# Substitutions in a minibinder against a DUF6471 domain-containing protein

Target, a DUF6471 domain-containing protein from Alphaproteobacteria: MAIVSDMVTIVTMEDAMSDLSKWEGQAKALLKSELKRRGVTYGQLVEKLETVGVSESEPNVRNKLSRGKFTAAFMMACLEAIDARELRL

Starting design, a 90-residue minibinder: QIIPLDFNPKIYEEIDASQALLALTLFVRFFRRARRELRRRGISRRRSRRILRRAGRRAARRIARALGNPAIADFLAPFQEQFLEEIEND

A model of the two together, with the target as the first chain:
């Protein structure tokens, strides 16, 4: 359907040129807000990551959450480790 | 928008979290706008799911091209199926 095809184009054009620095900020904010909501410290997060098979040091976790530069795999592992079943966008 | 999580970690190793969030935000906006338009036109829920399945695959590929990362299309695929299932629950 041509109108739905036009919507595909519009959506990709609106945000395709977004600065990834902005989205690094969004990624770290997402994790920080979920940790705060659950009262989970970075030290506790490191312990919880071990339960899902991810080995991290607390300094590395602090660095990743400060910069917002991490893989989707790390983000999902953190969310799984703290039992976050949903993303808030 | 709240998105339930069910993930396959291999694909996620090839994507930055920033790219994943941007891609998912664009994908959600696509489904919301397209669903709204199909409802306005009186298109049945069943026909809308069929149309959006095809258009969703096209949107995922276009987002992946725009971000320069083909793994993003595979990352979006399970979320597409969640959105299609939710059409029954507007």
């Amino acid at each position: 359907m041509a109108i739905v095809s036009d919507m595909v184009t519009i959506v990709t054009m609106e945000d395709a040129m977004s600065d990834l620095s902005k989205w690094e900020g969004q990624a770290k904010a997402l994790l920080k807000s979920e940790l705060k909501r659950r009262g989970v410290t970075y030290g506790q997060l490191v312990e919880k990551l071990e339960t899902v098979g991810v080995s991290e040091s607390e300094p590395n976790v602090r660095n990743k959450l400060s910069r917002g530069k991490f893989t989707a795999a790390f983000m999902m592992a953190c969310l799984e480790a703290i039992d976050a079943r949903e993303l808030r966008l | 928008q709240i998105i339930p999580l069910d993930f396959n970690p291999k694909i996620y190793e090839e994507i930055d979290a920033s790219q994943a969030l941007l891609a998912l935000t664009l994908f959600v906006r696509f489904f919301r706008r397209a669903r709204r338009e199909l409802r306005r036109r009186g298109i049945s829920r069943r026909r809308s799911r069929r149309i959006l399945r095809r258009a969703g695959r096209r949107a995922a590929r276009r987002i992946a091209r725009a971000l320069g990362n083909p793994a993003i299309a595979d990352f979006l695929a399970p979320f597409q199926e969640q959105f299609l299932e939710e059409i029954e629950n507007d």

The site includes the target's N-terminal helix (Ile3 to Asp15), a helical surface around Trp23, and a largely nonpolar stretch from Phe70 to Leu89. The binder's second helix runs across these, its third helix adds contacts with the N-terminal helix, and its own N-terminal loop pairs backbone to backbone with the target's C-terminal tail.

All structures here are models, and computation, not experiment, decides whether a substitution strengthens, weakens or maintains binding. Each trial is compared with the running best, initially the starting design.

## The second helix and the N-terminal loop

Trial 1 puts glycine in place of binder Ala34, a second-helix residue that grazes target Val4 and Met7. The variant performs about equally in silico and is not kept. Glycine makes no persistent target contact, and binder Leu38 loses target Val4, suggesting that neither contact contributes much.

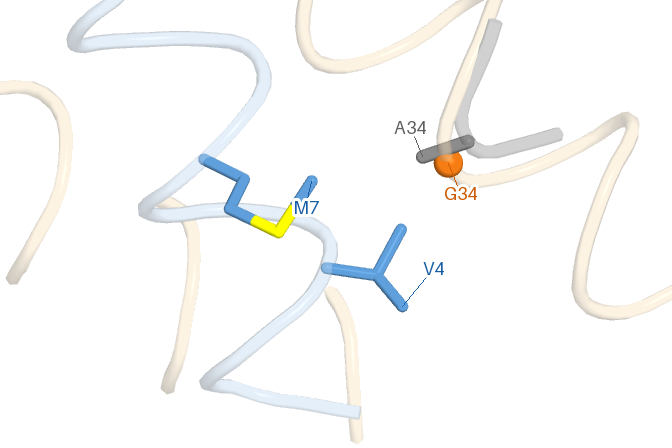
Glycine in place of binder Ala34 near target Val4 and Met7, with the old side chain gray, the new one orange and target residues blue. In every panel, a dashed line is a polar contact in that particular model; the description keeps to bonds found in a majority of the models.

In trial 2, tryptophan replaces binder Leu22, which rests against target Ser18 and Trp23 from the same helix. Expected binding is essentially unchanged, so leucine stays. The larger ring retains both partners and reaches target Asp15 and Leu20, while contacts elsewhere lapse, including that of binder Leu21 with target Trp23. There appears to be room here, but bulk alone brings no net gain.

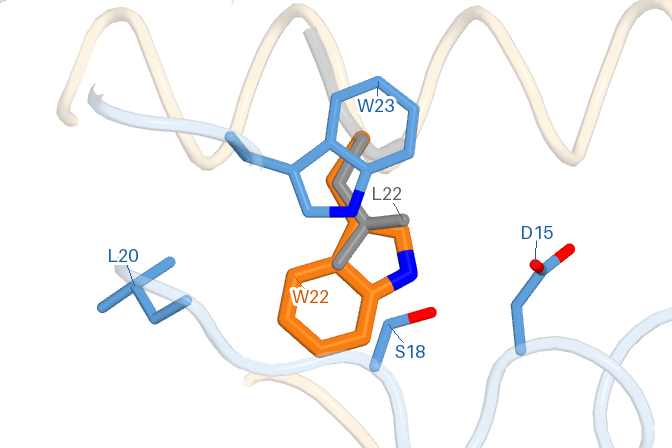
Tryptophan in place of binder Leu22, with target Asp15, Ser18, Leu20 and Trp23.

Trial 3 tests threonine in place of binder Ile3, a loop residue that forms a backbone hydrogen bond with target Leu87 and lies against Leu89. The result is comparable to the running best, which stands. Threonine only brushes target Arg85, and binder Gln1 and Ile2 also lose their hold on the tail. The contacts do not explain why this costs so little.

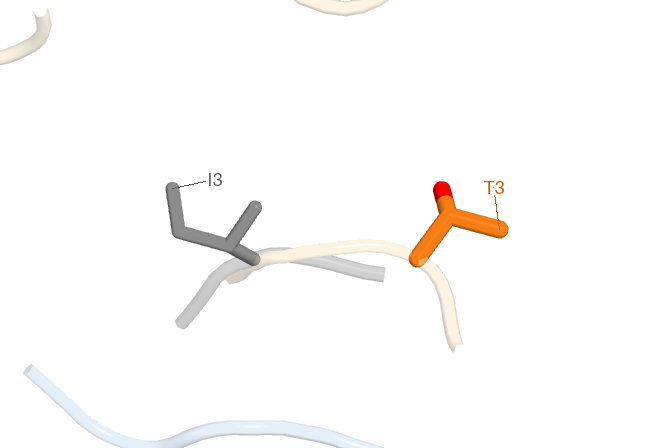
Threonine in place of binder Ile3, with the old binder overlaid on the new pose and no target residue near enough to draw.

Trial 4 places glutamine at binder Ala17, early in the second helix. Alanine hydrogen-bonds through its backbone to target Phe70 and nestles against Phe70 and Met75. This variant underperforms by a wide margin in silico and is discarded. No reliable binding pose emerges. A likely reason is that a methyl group fits this close nonpolar approach, whereas a long polar side chain pushes the backbones apart.

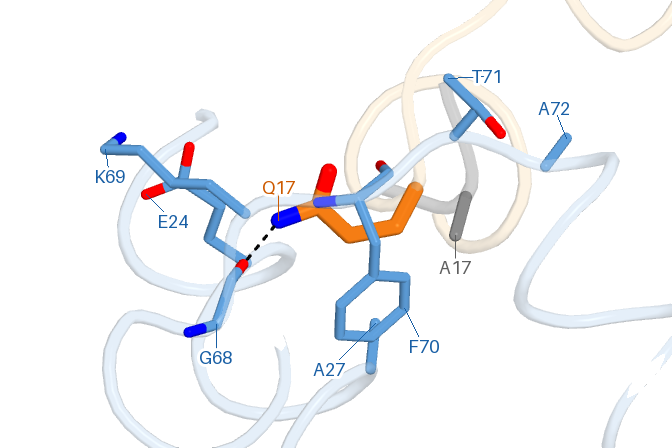
Glutamine in place of binder Ala17, with target residues including Glu24, Ala27, Phe70 and Ala72.

Trial 5 returns to binder Leu22, the neighbor of target Ser18 and Trp23, with isoleucine. A weaker binder is expected, and leucine is retained. Isoleucine touches Trp23 but not Ser18. Since the larger tryptophan is tolerated, shape is the more probable cause than size: branching next to the backbone shortens the reach and suits a helix less well.

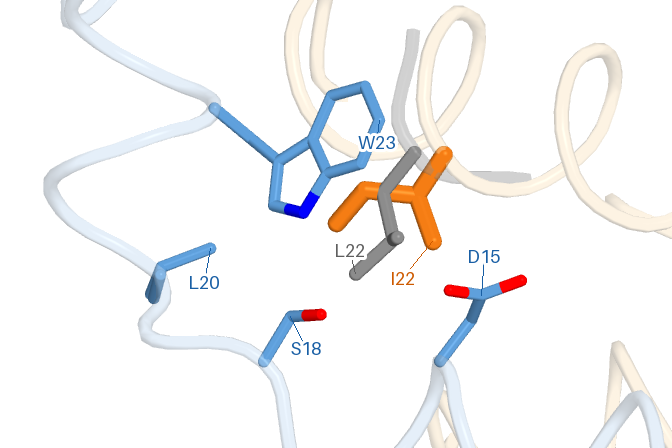
Isoleucine in place of binder Leu22, with target Asp15, Ser18, Leu20 and Trp23.

In trial 6, glutamate takes the place of binder Asp16, in the loop before the second helix, which lightly touches target Phe70, Thr71 and Ala72. The two designs are level in silico, and aspartate remains. Glutamate adds only a glancing contact with target Lys69, so the same charge on a longer arm seems to matter little.

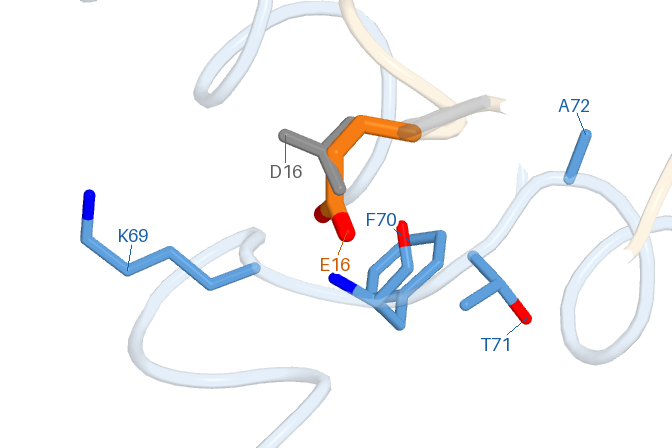
Glutamate in place of binder Asp16, with target Lys69, Phe70, Thr71 and Ala72.

Trial 7 introduces asparagine in place of binder Gln1, whose backbone hydrogen-bonds to target Leu89. Predicted binding holds steady, and the substitution is not adopted. Asparagine loses that bond and merely skims target Leu87. Exchanging one polar amide for another probably offers these leucines little either way.

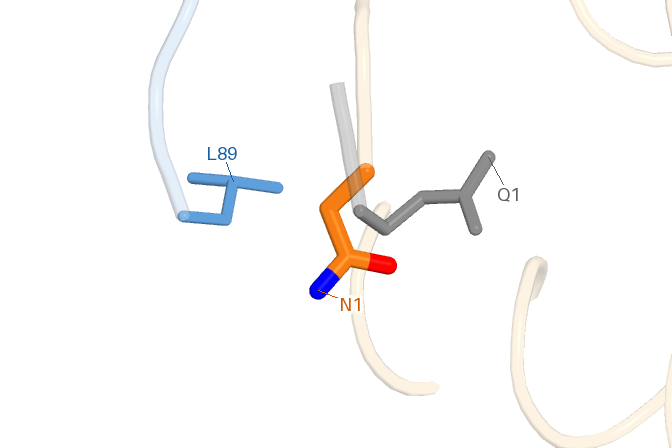
Asparagine in place of binder Gln1, with target Leu89.

## The helical faces of the binder

Trial 8 tries glutamine in place of binder Leu26, which sits on target Val11 and Asp15 from the second helix. The variant matches the running best in silico without displacing it. Glutamine contacts target Met13 and Ala16 instead, and binder Phe30 trades target Val4 and Val8 for Ile10. The target's N-terminal helix appears able to settle in another arrangement at little cost.

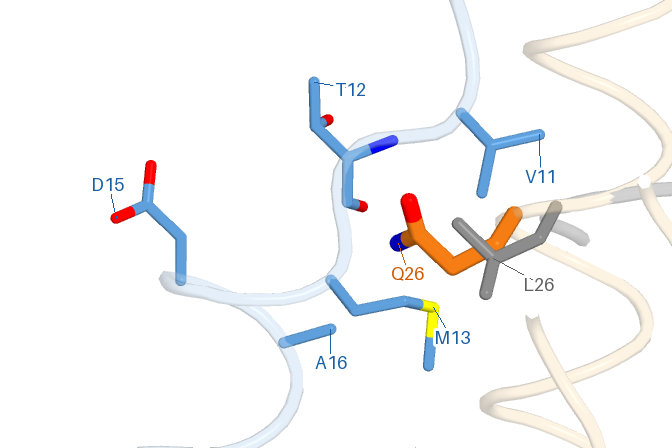
Glutamine in place of binder Leu26, with target Val11, Thr12, Met13, Asp15 and Ala16.

Trial 9 puts serine in place of binder Ala66, a third-helix residue in marginal contact with target Ala16. No appreciable change in binding is expected, and alanine stays. Serine finds no lasting partner on the target, consistent with a peripheral position.

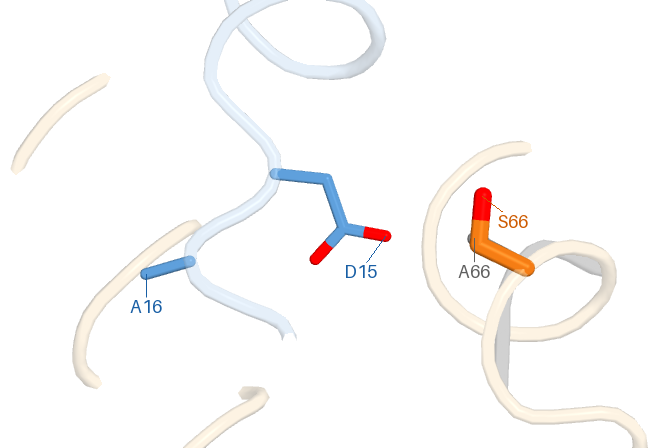
Serine in place of binder Ala66, with target Asp15 and Ala16.

In trial 10, tyrosine replaces binder Leu21, which fits from the second helix among target Trp23, Gln26, Ala27, Leu30 and Met75. The design underperforms in silico and is dropped. Tyrosine reaches target Leu89 but gives up Ala27 and Met75, and binder Phe7 loses target Met76. The rigid, hydroxyl-bearing ring probably fills this mostly nonpolar pocket less well than leucine.

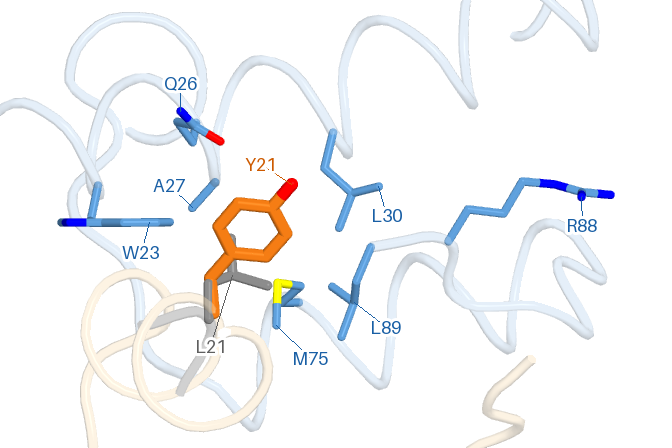
Tyrosine in place of binder Leu21, with target residues including Trp23, Ala27, Leu30, Met75 and Leu89.

Trial 11 examines serine in place of binder Ala55, on the third helix and just within reach of target Val4 and Val8. Its performance in silico is similar, so the running best is unchanged. Serine sits more firmly against Val4, and binder Arg33 picks up target Met7. A hydroxyl presumably gains little from a valine surface.

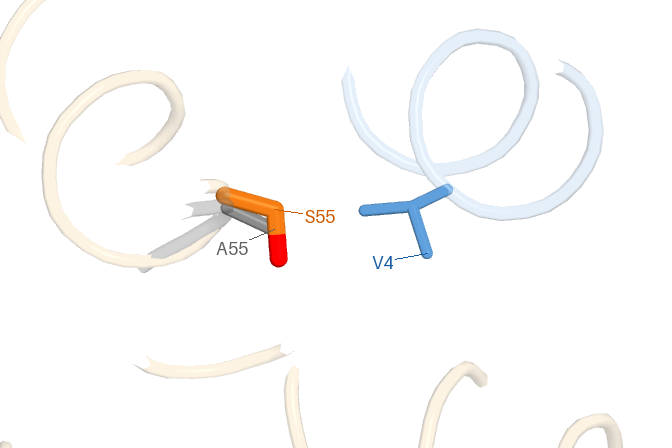
Serine in place of binder Ala55, with target Val4.

Trial 12 installs arginine in place of binder Leu22, again beside target Ser18 and Trp23. The variant outperforms the running best in silico and succeeds it. Arginine still lies against Trp23, and it forms a salt bridge with target Asp15 and a hydrogen bond to that residue's backbone. Length combined with positive charge is the likely advantage: tryptophan reaches Asp15 without a charge to pair with it, and isoleucine falls short. The gain comes even though binder Arg29 now lies near the like-charged target Lys22.

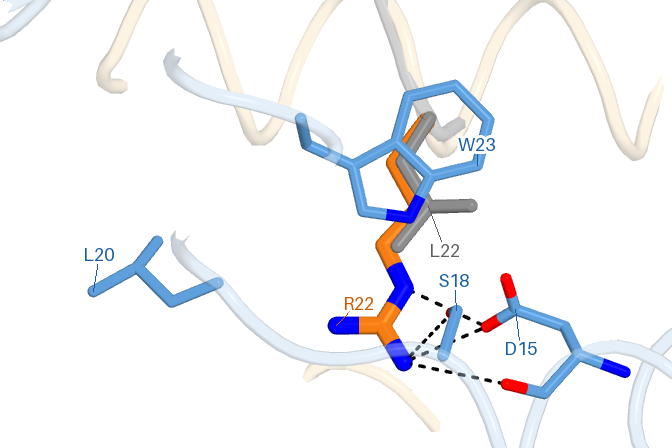
Arginine in place of binder Leu22, with target Asp15, Ser18, Leu20 and Trp23.

## Along the target's C-terminal tail

Trial 13, on the Arg22 design, puts valine in place of binder Gln1, the backbone partner of target Leu89. The result is expected to be a stronger binder and becomes the running best. Valine hydrogen-bonds through its backbone to target Leu87 and lies against both Leu87 and Leu89. The pairing slides along the tail: binder Ile3 now bonds to target Arg85 instead of Leu87 and gains Leu79, while binder Leu5 loses target Met76. Unlike glutamine or asparagine, valine is nonpolar and favors an extended backbone, which plausibly suits this leucine-lined tail.

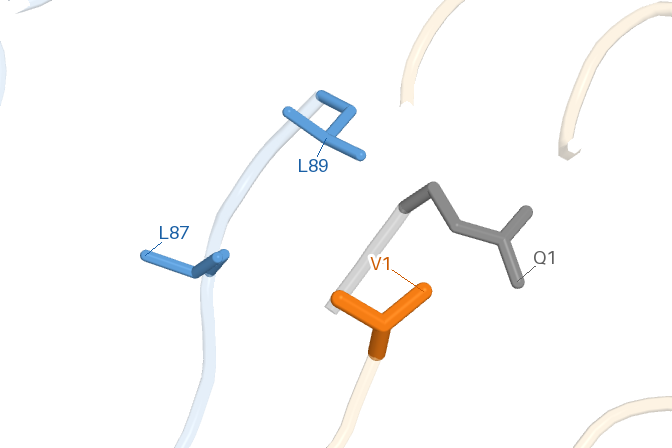
Valine in place of binder Gln1, with target Leu87 and Leu89 and the old binder overlaid on the new pose.

In trial 14, phenylalanine replaces binder Leu5, a loop residue that now only grazes target Arg85. The variant is on a par with the running best in silico and is not carried forward. The ring contacts target Leu79, Glu80 and Arg85, and binder Arg32 gains a hydrogen bond to the backbone of target Leu89. Binder Phe7 loses target Met76, however, so gains and losses may cancel.

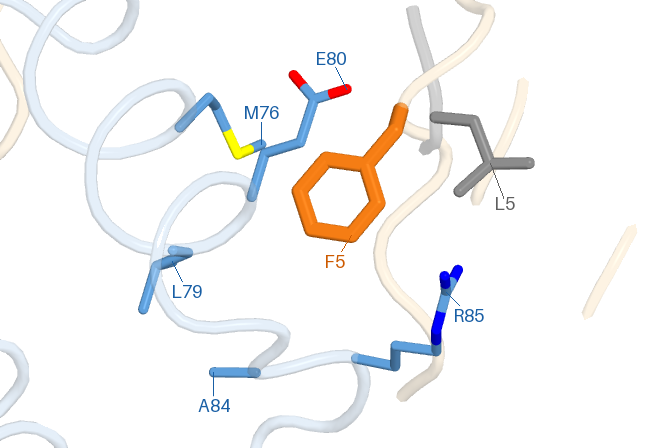
Phenylalanine in place of binder Leu5, with target Met76, Leu79, Glu80, Ala84 and Arg85.

Trial 15 tests isoleucine in place of binder Val28, a second-helix residue in slight contact with target Leu89. This design outperforms in silico, and Ile28 joins Val1 and Arg22 in the running best. Isoleucine touches Leu89 just as lightly, and binder Phe7 loses target Met76, so the contacts do not account for the gain. Better packing within the binder is one possibility.

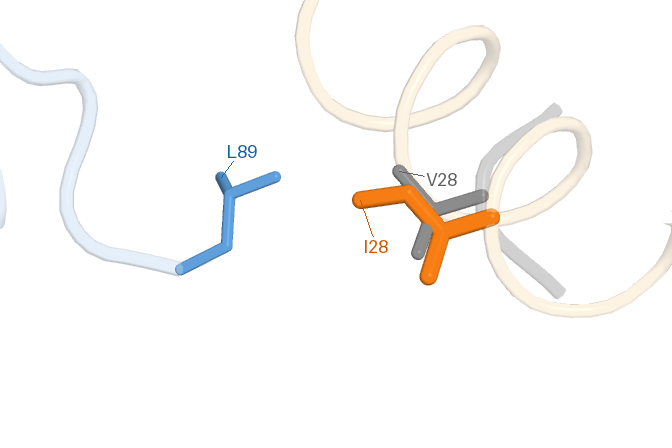
Isoleucine in place of binder Val28, with target Leu89.

## Opposite the target's N-terminal helix

Trial 16 puts glutamine in place of binder Arg29, which leans on target Val11 from the second helix and lies near the positive charge of target Lys22. A much weaker binder is expected, and arginine stays. Glutamine hardly reaches Val11, and the binder's N-terminal loop slips back to its earlier pairing, with Ile3 leaving target Met76 and Leu79. Arginine's length, and perhaps its charge near the target's acidic Glu14 and Asp15, seem to outweigh any repulsion from Lys22.

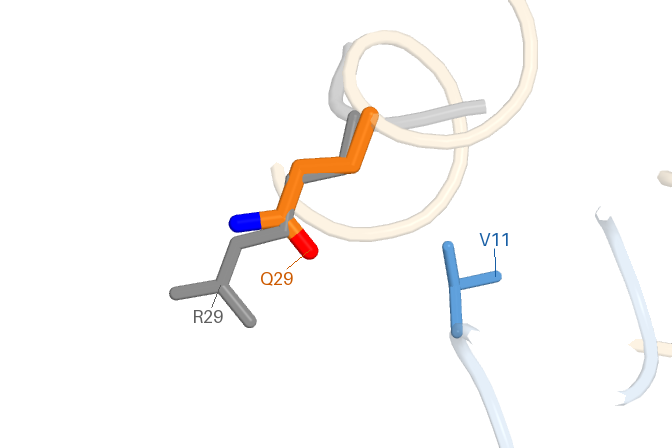
Glutamine in place of binder Arg29, with target Val11.

Trial 17 introduces tyrosine in place of binder Leu38, late in the second helix and by now without a stable target contact. The variant underperforms severely in silico and is set aside. Tyrosine gains a contact with target Ile3. Meanwhile, binder Val1 loses its bond to target Leu87, and binder Ile3 exchanges target Met76 and Leu79 for Leu89. The ring may disturb the binder's own helix packing, but the contacts do not establish how it affects the distant loop.

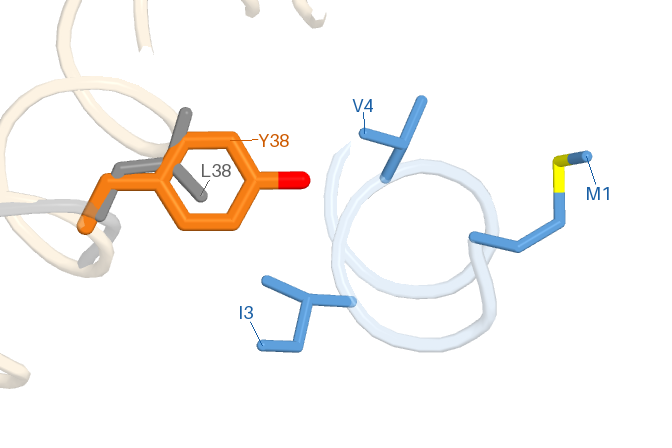
Tyrosine in place of binder Leu38, with target Met1, Ile3 and Val4.

## The complete interface

The best design overall is that of trial 15, carrying Val1, Arg22 and Ile28. It far outperforms the starting design in silico, and its interface is predicted with confidence.

Final design: VIIPLDFNPKIYEEIDASQALRALTLFIRFFRRARRELRRRGISRRRSRRILRRAGRRAARRIARALGNPAIADFLAPFQEQFLEEIEND

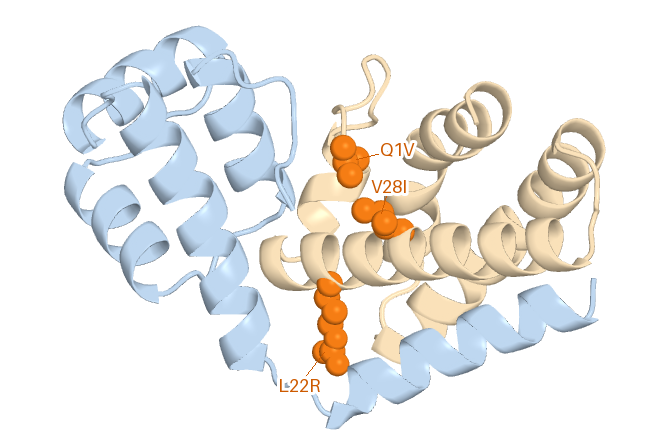
The final complex, with the target pale blue, the binder pale orange and side chains that differ from the start as orange spheres.

The predictions favor a close, nonpolar fit in the center of the site: a small alanine at binder position 17 against target Phe70 and Met75, and leucine at position 21 among target Ala27, Leu30 and Met75. Nearby, binder Tyr12 and Ile15 form backbone hydrogen bonds with target Ala73 and Ala72, respectively, although neither is varied here.

Toward the target's N-terminal helix, the models prefer long, positive side chains. Binder Arg22 pairs with target Asp15 while covering Trp23, and binder Arg29 rests on target Val11. The untested binder Arg33 and Phe30 add a salt bridge to target Glu14 and nonpolar cover for Val4, Met7 and Val8, respectively.

Along the target's tail, the favored arrangement has branched nonpolar residues at binder positions 1 and 3, with backbones bonded to target Leu87 and Arg85. Isoleucine is preferred to valine at binder position 28, for reasons that remain unclear.

The predictions argue against glutamine at binder positions 17 and 29, tyrosine at 21 and 38, and isoleucine at 22. Small changes at the peripheral positions 16, 34, 55 and 66 are tolerated, but added contacts alone do not ensure stronger predicted binding.